A methionine on one helix of the target lay in the middle of the site, with a tyrosine beside it and a short strand nearby. The target was coatomer subunit zeta from Hexamita inflata, and the starting design was a 94-residue minibinder that met it with two helices and their connecting loop. All structures and binding outcomes described here were computed, not measured.

Target sequence: MQQISAVWLKTASKTLYFNKFNEKFNLDQYNKFTASTQLQVQYFKDIVVSKKIDDLSLFVFGDKDANELVLINALTTIETGLFYVLEDNVTEETVMTNYMIVSATMTEIVDNGYLLTEEVPEVFQKVAEAGIVNSVMGGVKFLAKTILQ

Starting binder: PTEEERKAALTKLVARQLKILLQQVKDIDTSPKEQLDYLSEALNHMFIFMTENDLMSPKLDAIHDEFKKKVAEGTMTLEGLISLVEQTIEVLES

Folding the sequences together gives this model.
């Protein structure tokens, strides 16, 4: 069974990224939720792990039987990945300007409701192999870091 | 990898991420205006990415031109925008 039902990144008013892996998951009951600066684990119909990043709210959802440590690890890995690919500037503008990189990073961390990796460098190796980081700014910095390792 | 292998990999990734984008819009129960604005902004950045990575083609240019025209005229609808994204995916996977 999948551990992760959905991943959601939003501002107060807009969704910036959402991917649903469990067809029974319903976002509507959470539409007014906001995250706090402290990582929270809340138990509703779903297990909801959330954290605020600047003005953005990041959510990872699991069903009632999910392992909350997996959900927490997914959220923290995603947060770390976002800061890494967006050069420590995670905002609505940078997420949308770099949508391809952000979306690819999310997909490499969580796919089909599974946490694929807890290691951010492994994510970037997969992104580099796919050639996604050959954009003018991201590709140069990624390639330099990959070579030095 | 060769330049052609890199472009093929990037083309597959763009198509995959566009499918995810369509699902985001369909799964988010928000207002049609907010869905339209989000999808329009995201698609614009996807075309920028494809241009920067030399992935455009005459068929993709035609879709991009229609997108730009309808945005400029203020005549884009959510249904129309979804159709343009679907056409883009079909070209990328052809």
């Amino acid at each position: 069974m999948q551990q992760i039902s959905a991943v959601w990144l939003k501002t107060a008013s807009k969704t910036l990224y959402f991917n649903k892996f469990n067809e029974k998951f319903n976002l509507d009951q959470y539409n007014k939720f906001t995250a706090s600066t402290q990582l929270q684990v809340q138990y509703f119909k779903d297990i909801v792990v959330s954290k605020k990043i600047d003005d953005l709210s990041l959510f990872v959802f699991g069903d009632k039987d999910a392992n909350e440590l997996v959900l927490i690890n997914a959220l923290t890995t995603i947060e770390t990945g976002l800061f890494y690919v967006l050069e420590d500037n995670v905002t609505e503008e940078t997420v949308m300007t770099n949508y391809m990189i952000v979306s690819a990073t999310m997909t490499e961390i969580v796919d089909n409701g599974y946490l694929l990796t807890e290691e951010v460098p492994e994510v970037f190796q997969k992104v580099a192999e796919a050639g996604i980081v050959n954009s003018v700014m991201g590709g140069v910095k990624f390639l330099a870091k990959t070579i030095l390792q | 990898p060769t330049e052609e292998e890199r472009k093929a990999a990037l083309t597959k990734l763009v198509a995959r991420q566009l499918k995810i984008l369509l699902q985001q819009v369909k799964d988010i129960d928000t207002s049609p205006k907010e869905q339209l604005d989000y999808l329009s902004e995201a698609l614009n950045h996807m075309f920028i990415f494809m241009t920067e990575n030399d992935l455009m083609s005459p068929k993709l240019d035609a879709i991009h031109d229609e997108f730009k025209k309808k945005v400029a005229e203020g005549t884009m609808t959510l249904e129309g925008l979804i159709s343009l994204v679907e056409q883009t995916i079909e070209v990328l996977e052809s």

Each trial made one or two replacements in the baseline, meaning the best binder up to that point.

## Trial 1: position 34

The first replacement was E to Y at position 34, a spot on the binder's second helix with no stable target contact. It yielded a binder predicted to be equivalent to the baseline and was not kept. Y34 lay against target K14 and T15 and hydrogen-bonded to the T15 backbone, but the added contacts brought no evident advantage.

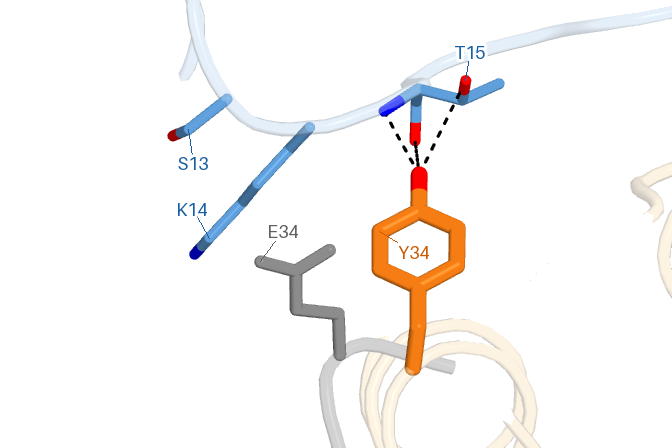
E to Y at position 34, with the old side chain gray, the new one orange, and target S13, K14 and T15 blue. These views use one predicted model apiece and draw its polar contacts as dashes; the text counts only contacts that most of the models share.

## Trial 2: position 46

M to F at position 46 changed a second-helix residue that rested on target Y99 and M100. The variant was predicted to bind more tightly and became the baseline. F46 had the same partners, so its rigid ring may simply have fitted this hydrophobic patch better than flexible methionine.

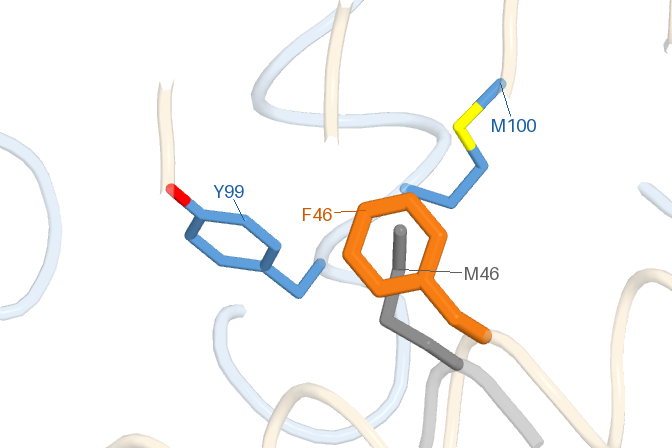
M to F at position 46, with target Y99 and M100.

## Trial 3: positions 14 and 46

V to I at position 14 came with F to H at position 46. Binder V14, on the first helix, had no consistent partner, while F46 touched target Y99 and M100. The variant probably bound far less strongly, by the prediction, and was dropped. No reliable bound arrangement emerged. Polar histidine on a hydrophobic patch was a plausible cause, though it was not tested alone.

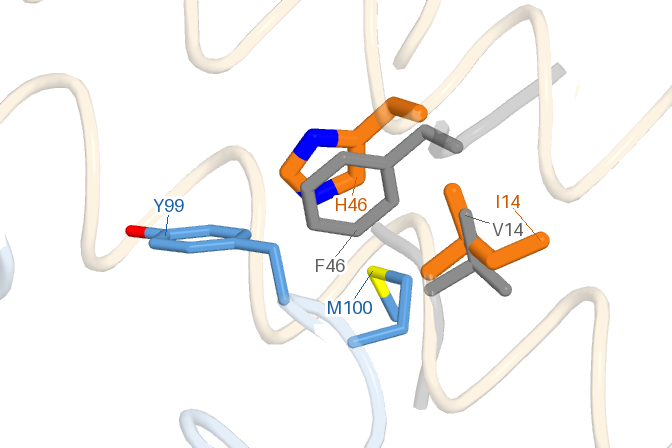
F to H at position 46 and V to I at position 14, with target Y99 and M100.

## Trial 4: positions 28 and 49

I to V at position 28 altered a loop residue touching target T15 and F18, and F to W at position 49 altered a second-helix residue touching target M100. With both introduced, predicted binding improved, and the pair was carried forward. V28 kept its partners, while W49 reached target I132 as well as M100. The larger ring may have covered more hydrophobic surface, but either replacement could have contributed.

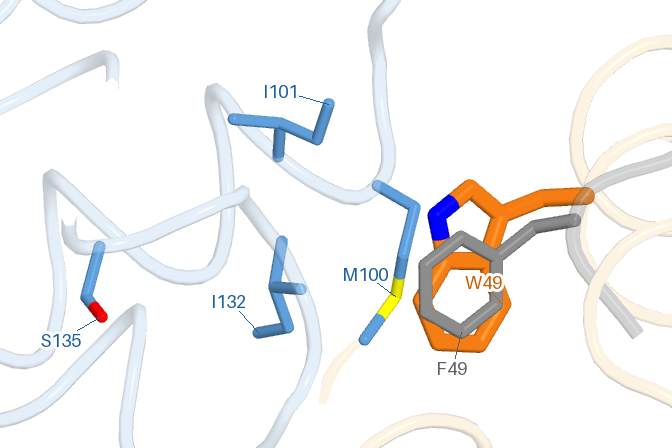
F to W at position 49, with target M100, I101, I132 and S135.

## Trial 5: position 17

Q to E at position 17 changed a first-helix residue that contacted target M100, S103 and A104 and hydrogen-bonded to S103. Relative to the baseline, modelled binding persisted about unchanged, so Q17 stayed. E17 kept those contacts and added a hydrogen bond to target T107. Glutamate matches glutamine's reach and also accepts bonds from hydroxyl groups, which probably explained the tolerance.

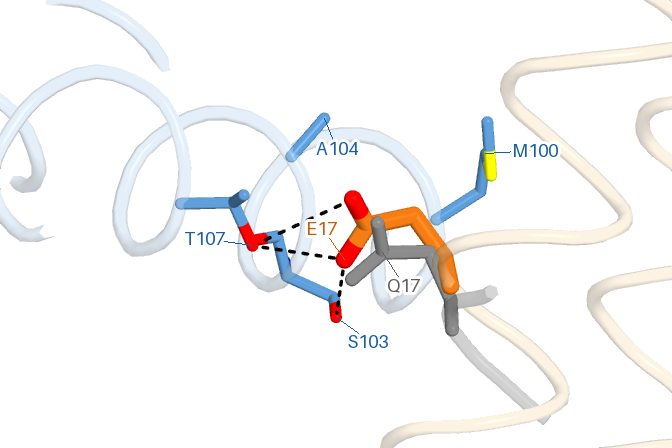
Q to E at position 17, with target M100, S103, A104 and T107.

## Trial 6: position 53

N to E at position 53 replaced a second-helix residue that only grazed target G131. Against the baseline, the variant roughly tied on predicted affinity and was not adopted. E53 found no lasting partner, suggesting that this position lay at the fringe of the interface.

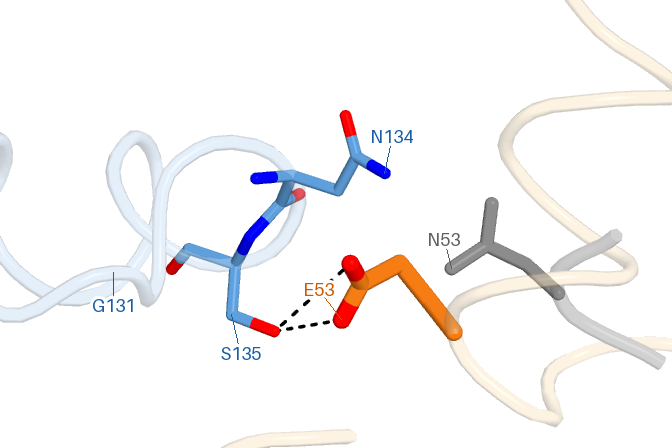
N to E at position 53, with target G131, N134 and S135.

## Trial 7: positions 13 and 46

L to A at position 13 was paired with F to N at position 46. The first-helix leucine had contacted target M100 and I132, and the phenylalanine target Y99 and M100. The pair yielded a far looser binder in the prediction and was discarded. The variant could not be placed with confidence. Both replacements removed hydrophobic bulk around target M100, a likely cause, though their shares were unknown.

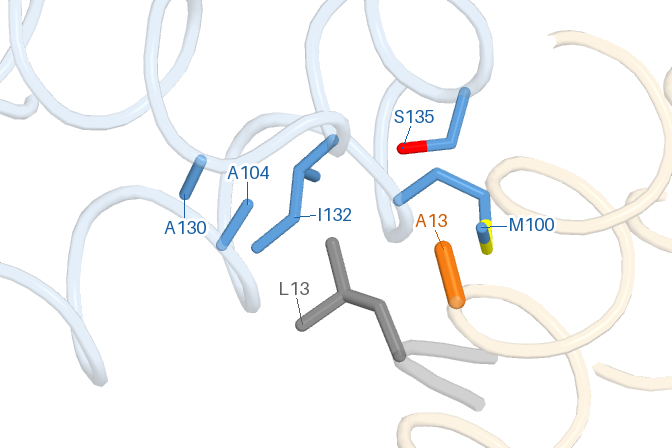
L to A at position 13, with target M100, A104, A130, I132 and S135.

## Trial 8: position 20

I to V at position 20 changed a first-helix residue lying against Y17 and N19 of the target strand. This variant was computed to bind less tightly than the baseline, and I20 remained. V20 touched the same residues, so the contacts did not explain the loss. With one carbon fewer, it perhaps filled the space less well.

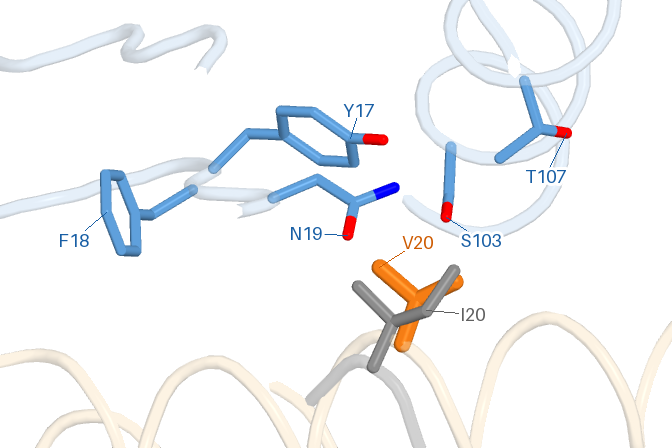
I to V at position 20, with target Y17, F18, N19, S103 and T107.

## Trial 9: positions 38 and 49

Y to M at position 38 accompanied W to L at position 49. Binder Y38, on the second helix, had touched target L16 and M96 and hydrogen-bonded to target Y99 and the L16 backbone. Binder W49 had covered target M100 and I132. The prediction was that the variant probably bound much less strongly, and it was set aside. No dependable complex was obtained, but losing two aromatic rings and a bonding hydroxyl offered a possible explanation.

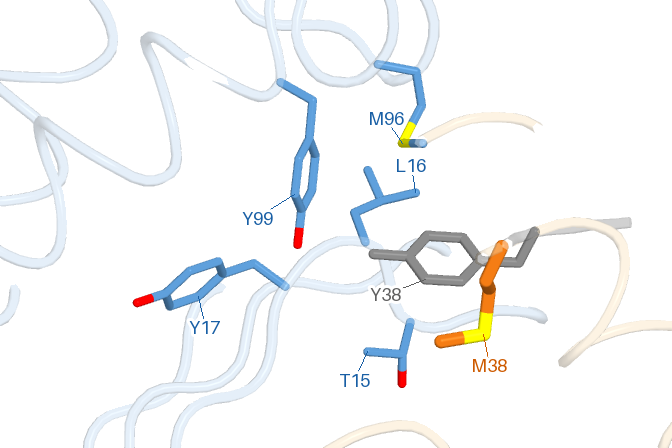
Y to M at position 38, with the variant laid onto the earlier design's pose beside target T15, L16, Y17, M96 and Y99.

## Trial 10: positions 21 and 51

L to F at position 21 was combined with T to I at position 51. Binder L21, on the first helix, leaned on target Y99, while T51, on the second, had no regular contact. Once both were introduced, predicted binding improved greatly, giving a new baseline.

F21 still met target Y99, and I51 remained without a partner. Binder Q17 gained a hydrogen bond to target T107, and binder Q24 one to the backbone of target Y17. Aromatic packing against Y99 was an attractive explanation, but an indirect effect of I51 could not be excluded.

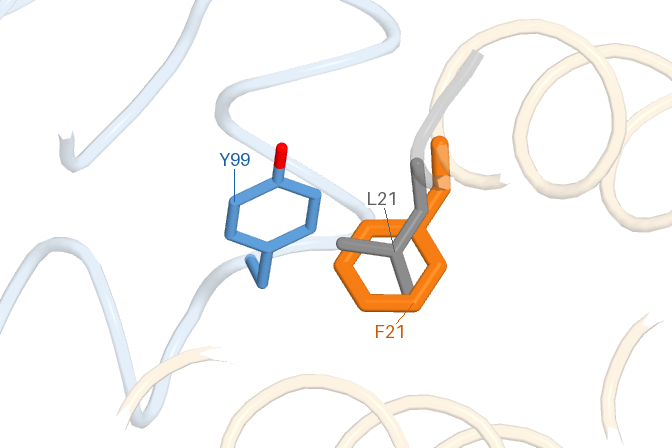
L to F at position 21, with target Y99.

## Trial 11: positions 34 and 41

E to D at position 34 and E to K at position 41 changed second-helix residues touching target K14 and M96, respectively. Relative to the baseline, computed binding held about level, and neither was kept. Each new residue retained its partner. Tolerance of the charge reversal suggested that charge at position 41 mattered little.

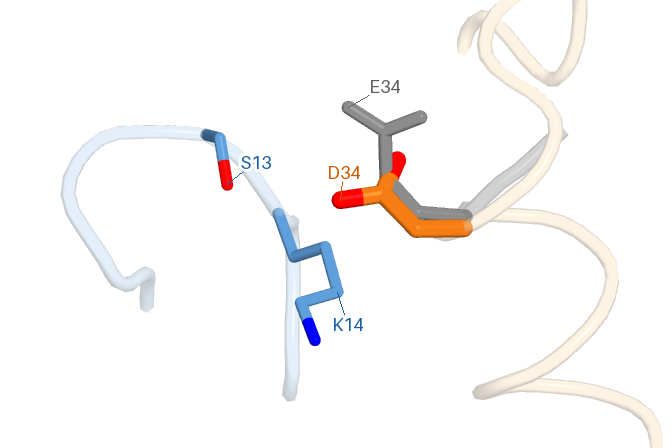
E to D at position 34, with target S13 and K14.

## Trial 12: positions 17 and 34

Q to V at position 17 came with E to Y at position 34. Binder Q17 had sat against target M100 and A104 and hydrogen-bonded to S103 and T107, while E34 touched target K14. Against the baseline, the variant lost heavily on predicted affinity and was rejected. Its placement was too uncertain to read contacts. Y34 had been neutral in an earlier background, so suspicion fell on valine, whose short side chain cannot hydrogen-bond.

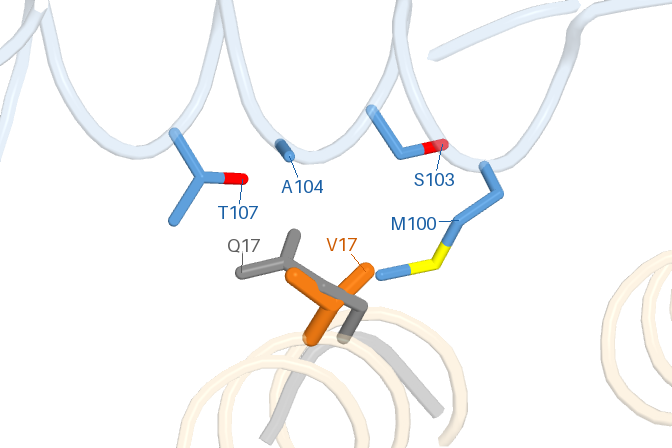
Q to V at position 17, with target M100, S103, A104 and T107.

## Trial 13: position 17

Q to D at position 17 changed only the glutamine bonded to target S103 and T107. Applied to the baseline, it yielded a much looser binder in the model and was not retained. The binder shifted, and D17 kept target M100 and the S103 bond but lost A104 and T107. Since glutamate had been tolerated, shorter reach seemed a likelier cause than negative charge.

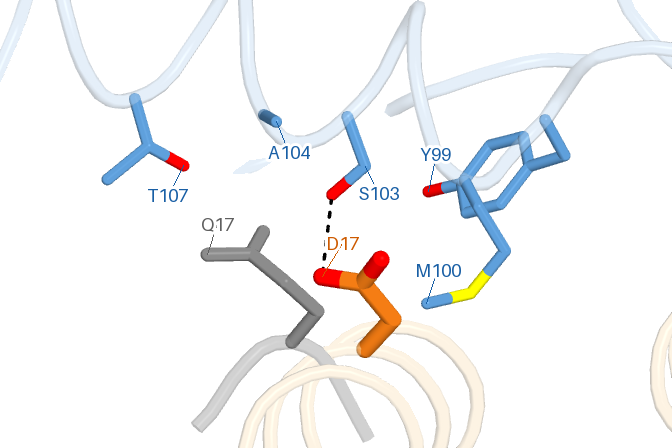
Q to D at position 17, with target Y99, M100, S103, A104 and T107.

## Trial 14: positions 24 and 38

Q to K at position 24 was joined by Y to F at position 38. Binder Q24, on the first helix, had hydrogen-bonded to target Y99 and the backbone of Y17 and F18. Binder Y38 had touched target M96 and bonded to the L16 backbone. The variant was predicted to bind far less tightly, leaving the baseline in place. No trustworthy pose emerged. Both replacements removed groups bonded to the target strand, so either could have been responsible.

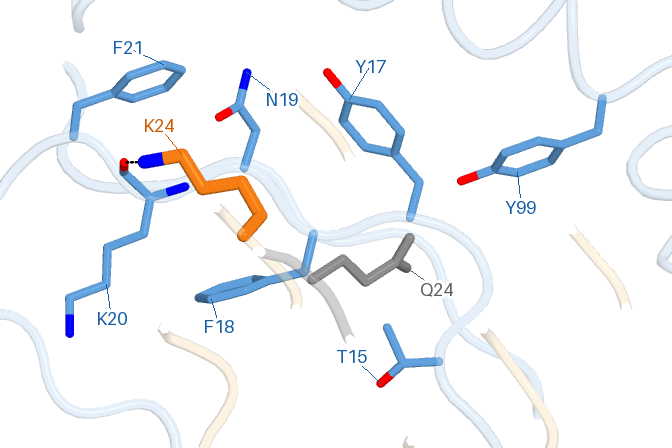
Q to K at position 24, with target residues including Y17, F18, K20 and Y99.

## Trial 15: positions 35 and 49

Q to S at position 35 came with W to M at position 49. Binder Q35, on the second helix, had contacted target K14 and T15, and W49 target M100 and I132, with backbone hydrogen bonds to T15 and I132, respectively. As modelled, the variant probably bound less strongly, and it was dropped. S35 only brushed target S13 and K14, while M49 kept target M100 but lost I132. Reduced reach at either position could have explained the decline.

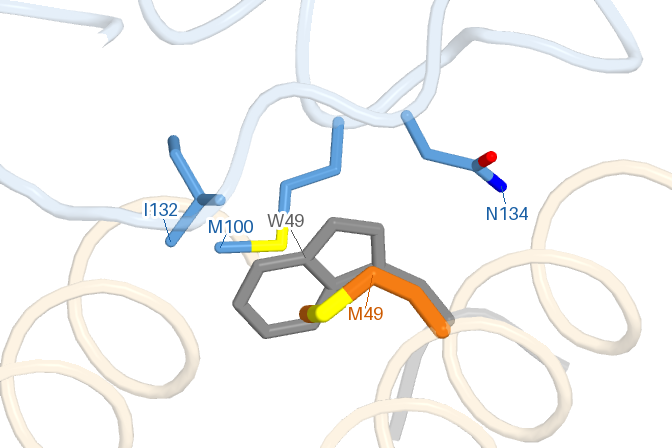
W to M at position 49, with target M100, I132 and N134.

## Trial 16: position 27

D to Q at position 27 changed a residue at the end of the first helix that touched target F18 and formed a salt bridge with target K20. When it was introduced, predicted binding weakened sharply, so D27 stayed. Q27 still met F18, but the salt bridge was gone, and binder Q35 lost its packing against target K14 and T15. The charge pair probably helped secure this end of the interface.

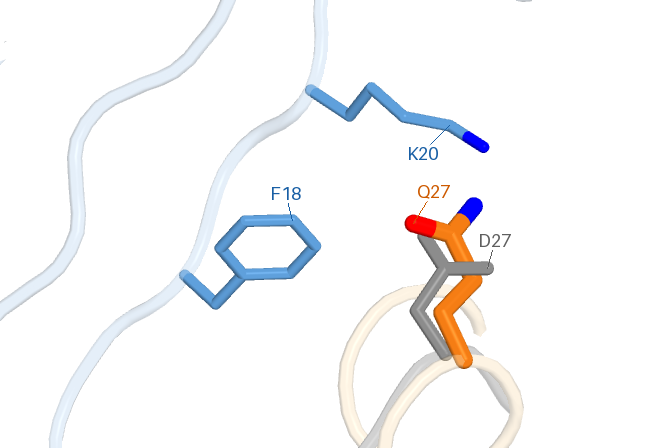
D to Q at position 27, with target F18 and K20.

## Trial 17: positions 35 and 46

Q to N at position 35 altered the residue against target K14 and T15, and F to I at position 46 the one against target Y99 and M100. Relative to the baseline, expected binding was essentially unchanged, and neither was adopted. N35 made only glancing contacts, while I46 kept both partners. Unless the effects offset each other, the Q35 contacts were dispensable and position 46 did not require a ring.

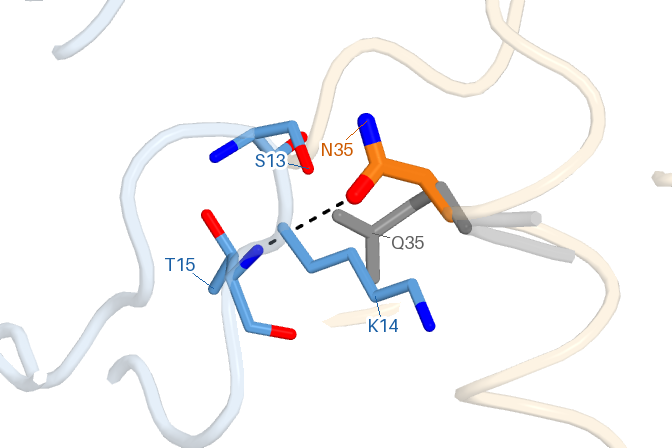
Q to N at position 35, with target S13, K14 and T15.

## Trial 18: positions 38 and 53

Y to R at position 38 was paired with N to S at position 53. Binder Y38 had touched target L16 and M96 and bonded to the L16 backbone, while N53 skimmed target G131, N134 and S135. Against the baseline, the variant lost by a wide margin on predicted affinity and was discarded. R38 kept only target M96, and S53 grazed target N134. Given how peripheral position 53 was, the lost hold on L16 was the likelier cause.

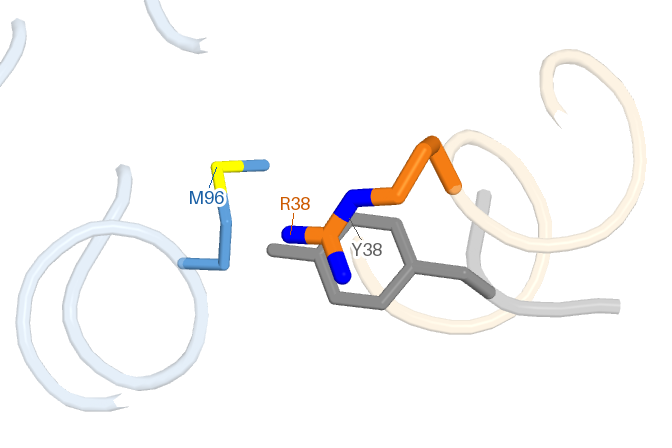
Y to R at position 38, with the old binder laid onto the new pose beside target M96.

## The resulting design

The best design overall came from trial 10 and was predicted to bind far better than the start, with a confidently modelled interface. It carried L to F at position 21, I to V at 28, M to F at 46, F to W at 49 and T to I at 51.

Final binder: PTEEERKAALTKLVARQLKIFLQQVKDVDTSPKEQLDYLSEALNHFFIWMIENDLMSPKLDAIHDEFKKKVAEGTMTLEGLISLVEQTIEVLES

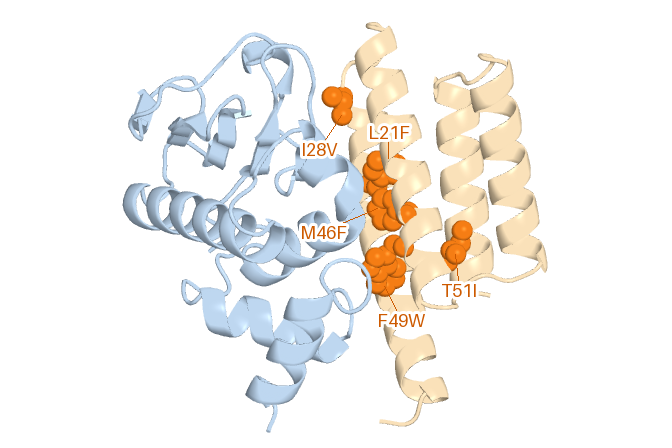
The whole final complex, with the target pale blue, the binder pale orange and side chains that differ from the start as orange spheres.

The predictions favored hydrophobic cover over target Y99, M100 and I132, supplied by binder L13, F21, F46 and W49. Among these, only F46 was tested alone, and isoleucine appeared to serve there too. Against the target strand, binder position 20 favored isoleucine over valine.

Around that patch, they favored well-placed polar groups on the binder: glutamine or glutamate at 17 to reach target S103 and T107, aspartate at 27 facing target K20, and, on evidence from paired replacements, Q24 and Y38 bonding to the strand's backbone. Binder positions 34, 35, 41 and 53 appeared more permissive. The changes to avoid, by these predictions, were polar residues at 46, a shorter side chain at 17, loss of the charge at 27, and probably smaller residues at 13 and 49 or removal of the bonding groups at 24 and 38.